Mutating a minibinder against a Roadblock/LAMTOR2 domain-containing protein

Target sequence: MLRRCVEPLLLRDIAAQSGVTGAALLDGEGFVLFSEPQHDDSVQHLAKAIALLDPSFSNGRVTLNAENGTVIVQELSGNRVLVVRCAVSSNLGQLRHMLDEATVRFNALIP

Starting binder sequence: MTLREMLRKSYEERFAKVPEIKAILEETEDEFIITMTVPMGEGREQTFTHIIPRAEFEAAALKKQQ

Folding the sequences together gives this model.
Amino acid sequence: MLRRCVEPLLLRDIAAQSGVTGAALLDGEGFVLFSEPQHDDSVQHLAKAIALLDPSFSNGRVTLNAENGTVIVQELSGNRVLVVRCAVSSNLGQLRHMLDEATVRFNALIP
Amino acid sequence: MTLREMLRKSYEERFAKVPEIKAILEETEDEFIITMTVPMGEGREQTFTHIIPRAEFEAAALKKQQ
């Protein structure tokens, strides 16, 4: 019997934030477990690049800046990674607060 | 080999495992800079830059040695 997963609901909350264009949860092998929007092609293409990064060298949070946006890679418990894609004009202070809250929520799901 | 040189080598080995992503590690006086050019499908590429302050890099590396 499969239980309903909470992770997609948390990702939807993140993706609804102003400036966020996508959110995804990856496992320790780099596979996309959930994404919002579902079937997000950008996250699929980024997954191998994200696997090259070690968030521990950046206090658990890597910021990837590009010309057309920013990708934030947040280390979570259980070798999981939260990936958030943002538009260029995103409010970085608001985004940091949201990521701190999201990290607490995702980490609370580990039994 | 210095701690810095060990970490640079470690990253270069990681980058070599995924050659479709053009990744380099550069170093300034105060920062390590990772630049990745990632294929995004249909011949498109996107270049990302990640900056790691040297102090954070070195502190994390010492922690990993323990």

All structures and changes in binding described here are computed predictions, not measurements.

Round 1. Binder Ser10 to Glu is predicted to be neutral. The serine, in the first helix, has no consistent contact with the target, and the glutamate only grazes target Phe57. Binder Arg14 also loses its hydrogen bond to the backbone of target Leu53, at no apparent net cost. The starting sequence remains the working design.

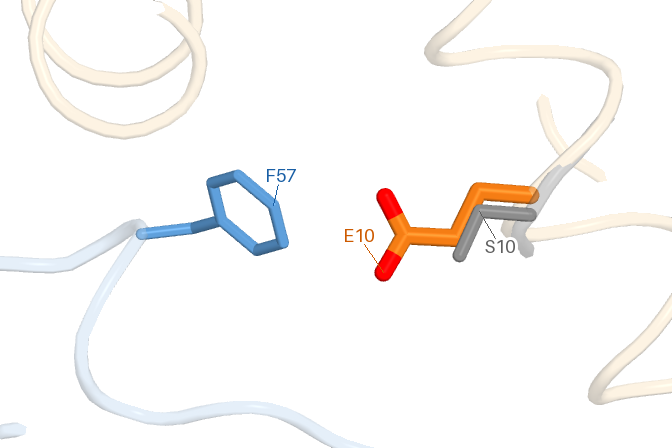
Ser10 to Glu near target Phe57, with the old side chain in gray, the new one in orange and target residues in blue. Here and below, any dashes link polar atoms that lie close in one sampled model; a bond that most other predictions lack is treated as absent in the text.

Round 2. Binder Thr49 to Gln ranks about level with the working design and is not kept. Both residues, in the third strand, make a backbone-to-backbone hydrogen bond with target Asn65. That bond needs no particular side chain, which probably explains the tolerance.

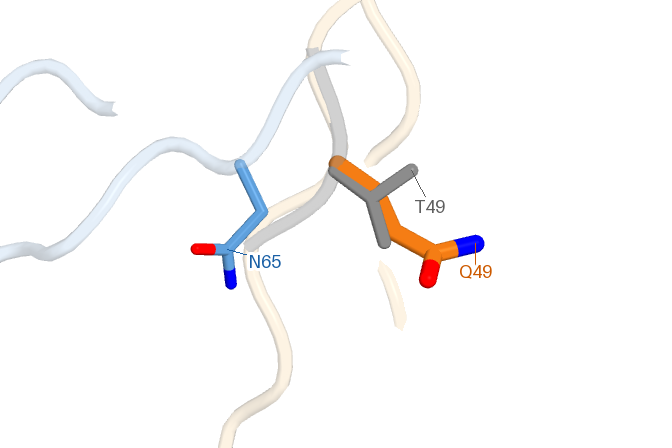
Thr49 to Gln with target Asn65.

Round 3. Binder His50 to Trp is predicted to be harmless, though no improvement. In the third strand, histidine hydrogen bonds to target Ser58 and the Thr63 backbone and lies against Val62 and Leu64. Tryptophan gives up the Thr63 bond, retains the rest and reaches target Leu53 and Phe57, while binder Ile21 and Met36 each lose a contact. Gains and losses appear to cancel, and His50 stays.

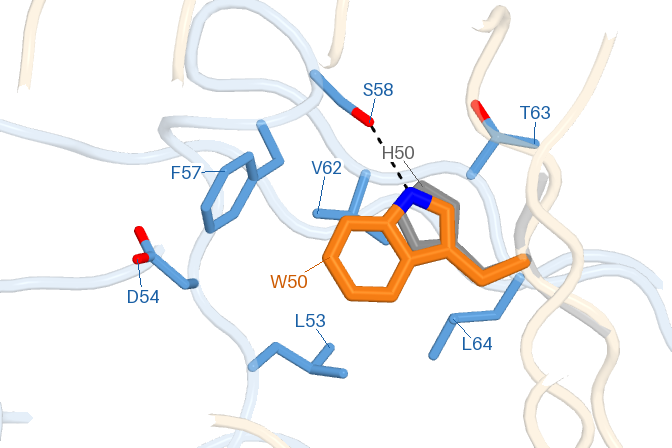
His50 to Trp among target Leu53, Phe57, Ser58, Val62, Thr63 and Leu64.

Round 4. Binder Tyr11 to Gln leaves predicted affinity essentially unchanged. The tyrosine, in the first helix, only brushes target Leu52, Asp54 and Phe57. Glutamine replaces these light contacts with a hydrogen bond to the Leu52 backbone, seemingly an even trade. Tyr11 is retained.

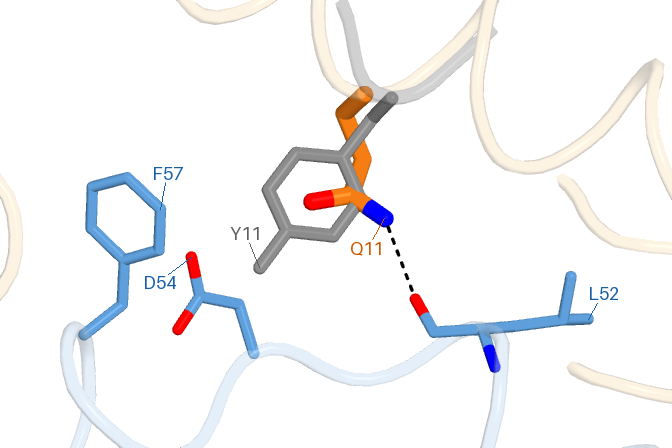
Tyr11 to Gln near target Leu52, Asp54 and Phe57.

Round 5. Binder Phe15 to Trp comes out neither ahead nor behind in the prediction. Either ring rests on target Leu52 from the first helix. Tryptophan adds a hydrogen bond to the Leu52 backbone, but binder Arg14 loses one to the backbone of target Ala51, possibly offsetting it. The working design is unchanged.

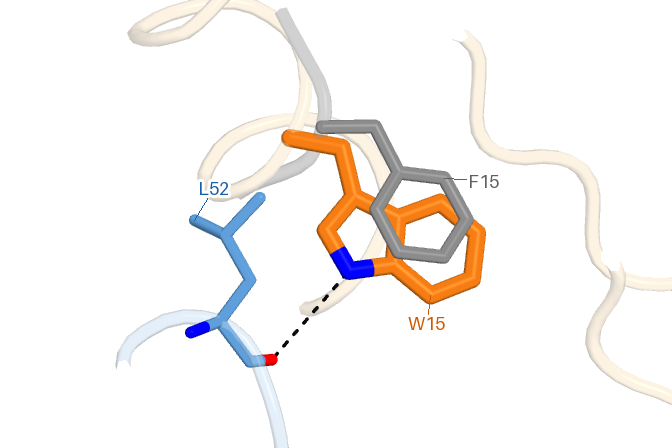
Phe15 to Trp beside target Leu52.

Round 6. Binder Met40 to Lys is expected to reduce affinity. From the second strand, methionine lies against target Ser42, His45 and Leu46 and makes a backbone hydrogen bond to His45. Lysine holds none of these contacts, plausibly because its charged tip favors water over this partly nonpolar helical surface. Met40 stays.

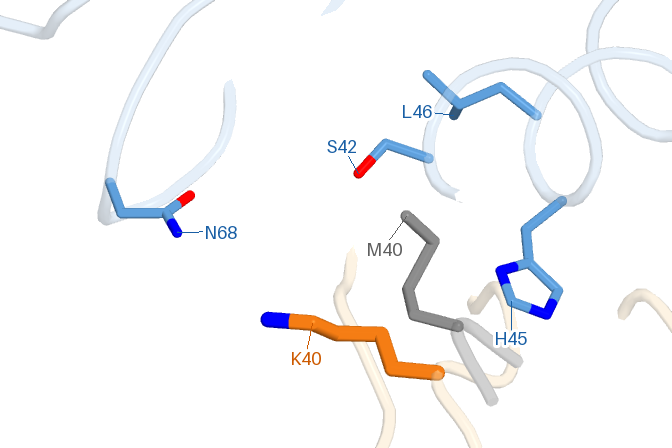
Met40 to Lys near target Ser42, His45 and Leu46.

Round 7. Binder Val18 to Gly comes out ahead in the prediction. This loop valine sits against target Leu52, which glycine hardly reaches. In the first helix, however, binder Ser10 gains contact with target Phe57, and Tyr11 with target Leu53 and Asp54. Binder Met36 and His50 leave target Leu64, and the binder's own Phe57 leaves the target's Phe57. A smaller, more flexible loop residue may let the helix settle closer. Gly18 enters the working design.

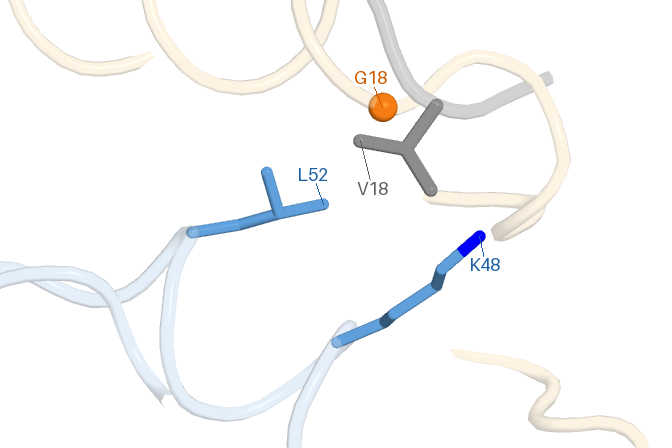
Val18 to Gly near target Lys48 and Leu52.

Round 8. Binder Ser10 to Glu, now alongside Gly18, is predicted to be deleterious. Serine here already touches target Phe57. Glutamate preserves that contact but brings its negative charge close to target Asp54. Repulsion is a likely cause, and would fit the neutral result of round 1, where this close approach is absent. Ser10 is kept.

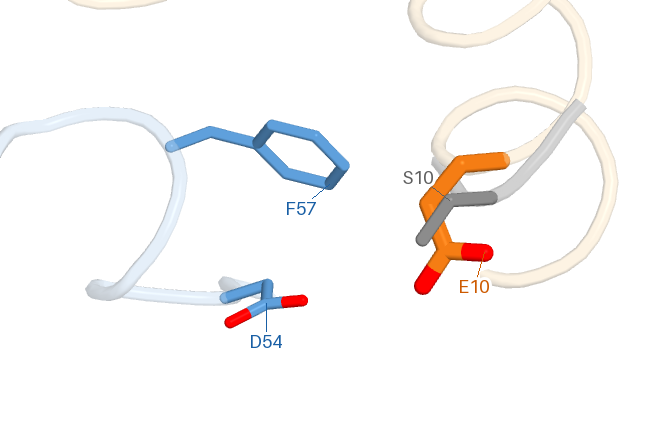
Ser10 to Glu beside target Asp54 and Phe57.

Round 9. Binder Arg14 to His ranks far worse than the working design. From the first helix, arginine hydrogen bonds to the backbone of target Ala51 and Leu53, contacts Leu52 and forms a salt bridge with Asp54. Histidine keeps only the Leu52 contact, and binder Leu7 and Ser10 come away from target Phe57. The shorter, mostly neutral side chain apparently cannot replace arginine's reach and hydrogen bond donors. Arg14 remains.

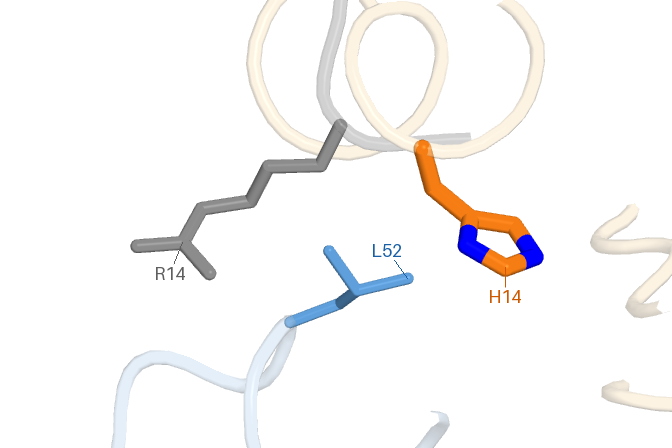
Arg14 to His near target Leu52, with the old binder laid onto the new pose.

Round 10. With binder His50 to Asn, the design falls behind in the prediction. Asparagine still bonds to the backbone of target Thr63 and touches Val62, and it picks up Leu64, but the hydrogen bond to Ser58 is gone. Since tryptophan keeps that bond and is tolerated in round 3, the Ser58 bond or the bulk of a ring may matter more than the Thr63 bond. His50 is retained.

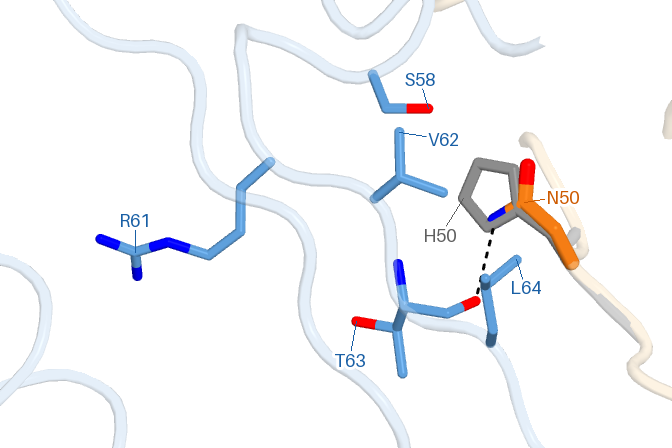
His50 to Asn among target Ser58, Val62, Thr63 and Leu64.

Round 11. Binder Ala61 to Ile is expected to enhance affinity. The alanine, in the second helix, makes no lasting target contact, whereas isoleucine reaches target Phe57. Covering more of that aromatic ring with a nonpolar side chain plausibly accounts for the gain. Elsewhere, binder Arg14 gains a hydrogen bond to the backbone of target Leu52, Met36 trades target Leu52 for Leu64, and Ile21 loses target Lys48. Ile61 joins Gly18 in the working design.

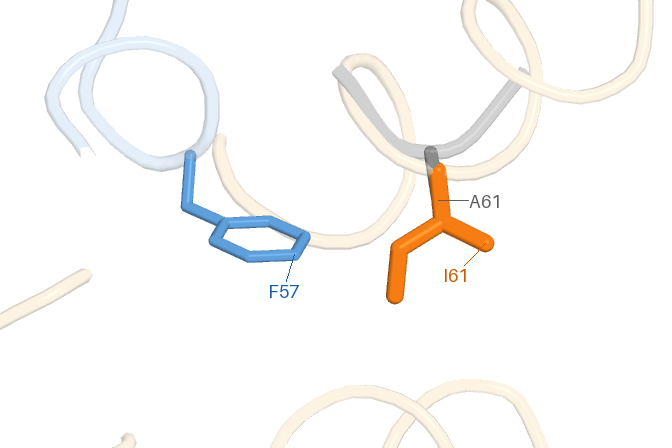
Ala61 to Ile beside target Phe57.

Round 12. Binder Phe48 to Ile is predicted to be very harmful. From the third strand, the phenyl ring spans target Leu46, Leu64, Ala66 and Val71, while isoleucine reaches only Leu64. Binder Val38 picks up target Leu46, but the broad hydrophobic patch probably remains underfilled. Phe48 stays.

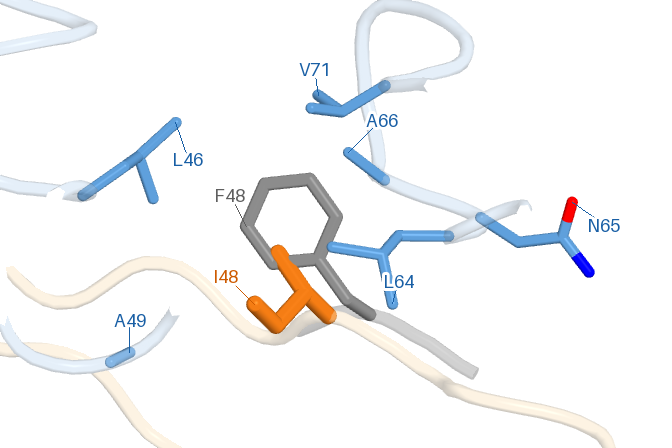
Phe48 to Ile among target Leu46, Leu64, Ala66 and Val71.

Round 13. Binder Arg14 to Tyr comes out far behind in the prediction. Arginine now hydrogen bonds to the backbone of target Leu52 and Leu53 and lies against Leu52 and Asp54. Tyrosine touches both leucines but makes neither bond, and binder Tyr11 loses its hold on target Asp54. As with histidine, a ring seems a poor substitute for arginine's bonds to the backbone. The mutation is dropped.

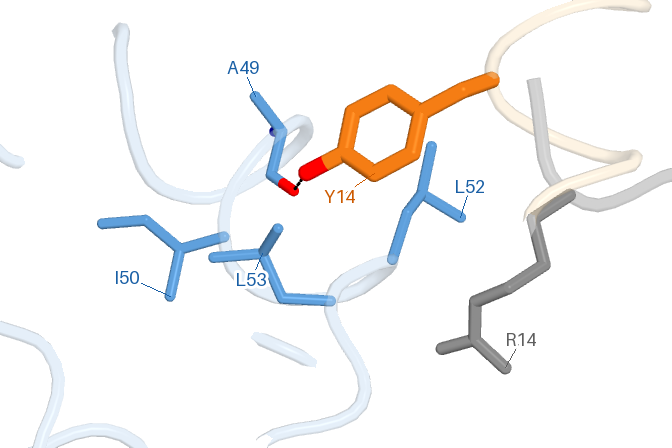
Arg14 to Tyr near target Leu52 and Leu53, with the old binder laid onto the new pose.

Round 14. Binder Ile52 to Leu is expected to reduce affinity sharply. Both isomers touch target Phe57 from the third strand, and leucine adds Ser58, so the local contacts do not explain the result. Farther away, binder Tyr11 loses target Asp54, and Met40 loses its backbone bond to target His45. Isoleucine's beta branch, generally favorable in strands, may help hold the binder's shape. Ile52 is kept.

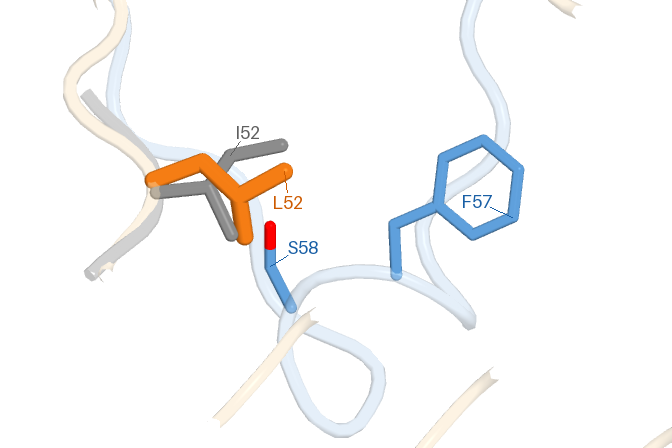
Ile52 to Leu beside target Phe57 and Ser58.

Round 15. Binder Met36 to Phe ranks much worse. Methionine, in the second strand, fits against target Ala49, Leu53 and Leu64, and phenylalanine keeps only the leucines. Binder Ile61 also parts from target Phe57, and His50 loses its bond to the backbone of target Thr63. The rigid ring may disturb a fit that flexible methionine accommodates. Met36 remains.

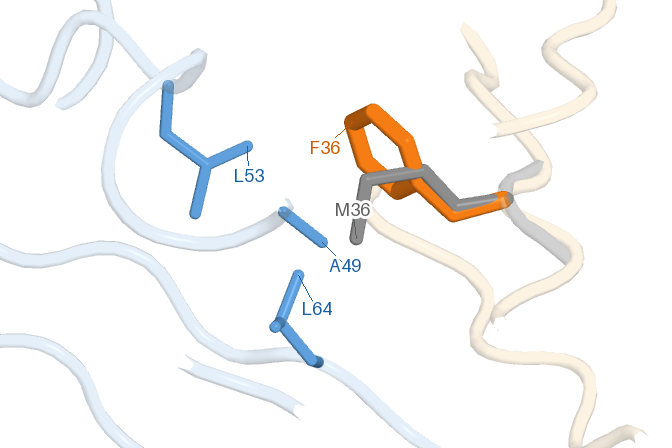
Met36 to Phe among target Ala49, Leu53 and Leu64.

Round 16. Binder Phe15 to Val is predicted to be strongly deleterious. Phenylalanine rests on target Leu52, but valine scarcely reaches it. Binder Tyr11 also loses target Asp54, and Met36 loses target Ala49. Together with the tolerated tryptophan of round 5, this suggests a need for a large side chain here. Phe15 stays.

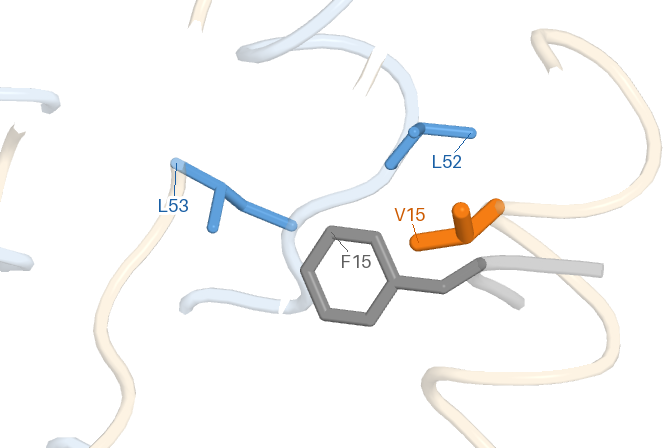
Phe15 to Val near target Leu52 and Leu53.

The best design carries Val18 to Gly and Ala61 to Ile. It ranks far better than the start, and its interface is predicted with confidence.

Final binder sequence: MTLREMLRKSYEERFAKGPEIKAILEETEDEFIITMTVPMGEGREQTFTHIIPRAEFEAAILKKQQ

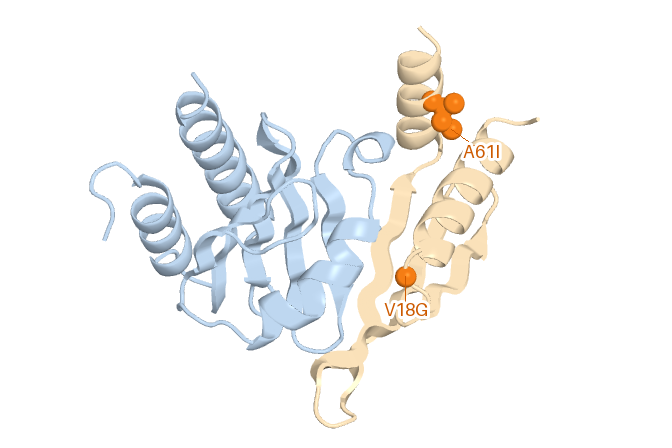
The final complex, with the target in pale blue, the binder in pale orange and the side chains that differ from the start as orange spheres.

Against this target, the predictions favor a well-fitted hydrophobic surface edged with hydrogen bonds. On the binder's strands, that means an aromatic ring at 48 over target Leu46, Leu64, Ala66 and Val71, a flexible nonpolar chain at 36 against Ala49, Leu53 and Leu64, and methionine at 40 against Ser42, His45 and Leu46. Binder position 50 does best with a ring that can hydrogen bond to target Ser58, while 49 pairs with target Asn65 through its backbone and accepts threonine or glutamine.

Around target Leu52 to Asp54, the predictions favor arginine at binder position 14 to bond to the backbone, a large aromatic at 15, and glycine over valine at 18. Target Phe57 is best covered by a nonpolar cluster that includes binder Leu7, Ile52 and Ile61. The untested salt bridges from binder Glu20 to target Lys48 and from binder Lys64 to target Asp54 are present in both the starting and final models.

The predictions disfavor a negative charge close to target Asp54 and, on the binder, lysine at 40, histidine or tyrosine at 14, smaller side chains at 15, 48 or 50, and phenylalanine at 36. Even leucine for isoleucine at 52 carries a large predicted cost, so hydrophobic side chains appear to need the proper shape as well as the proper size.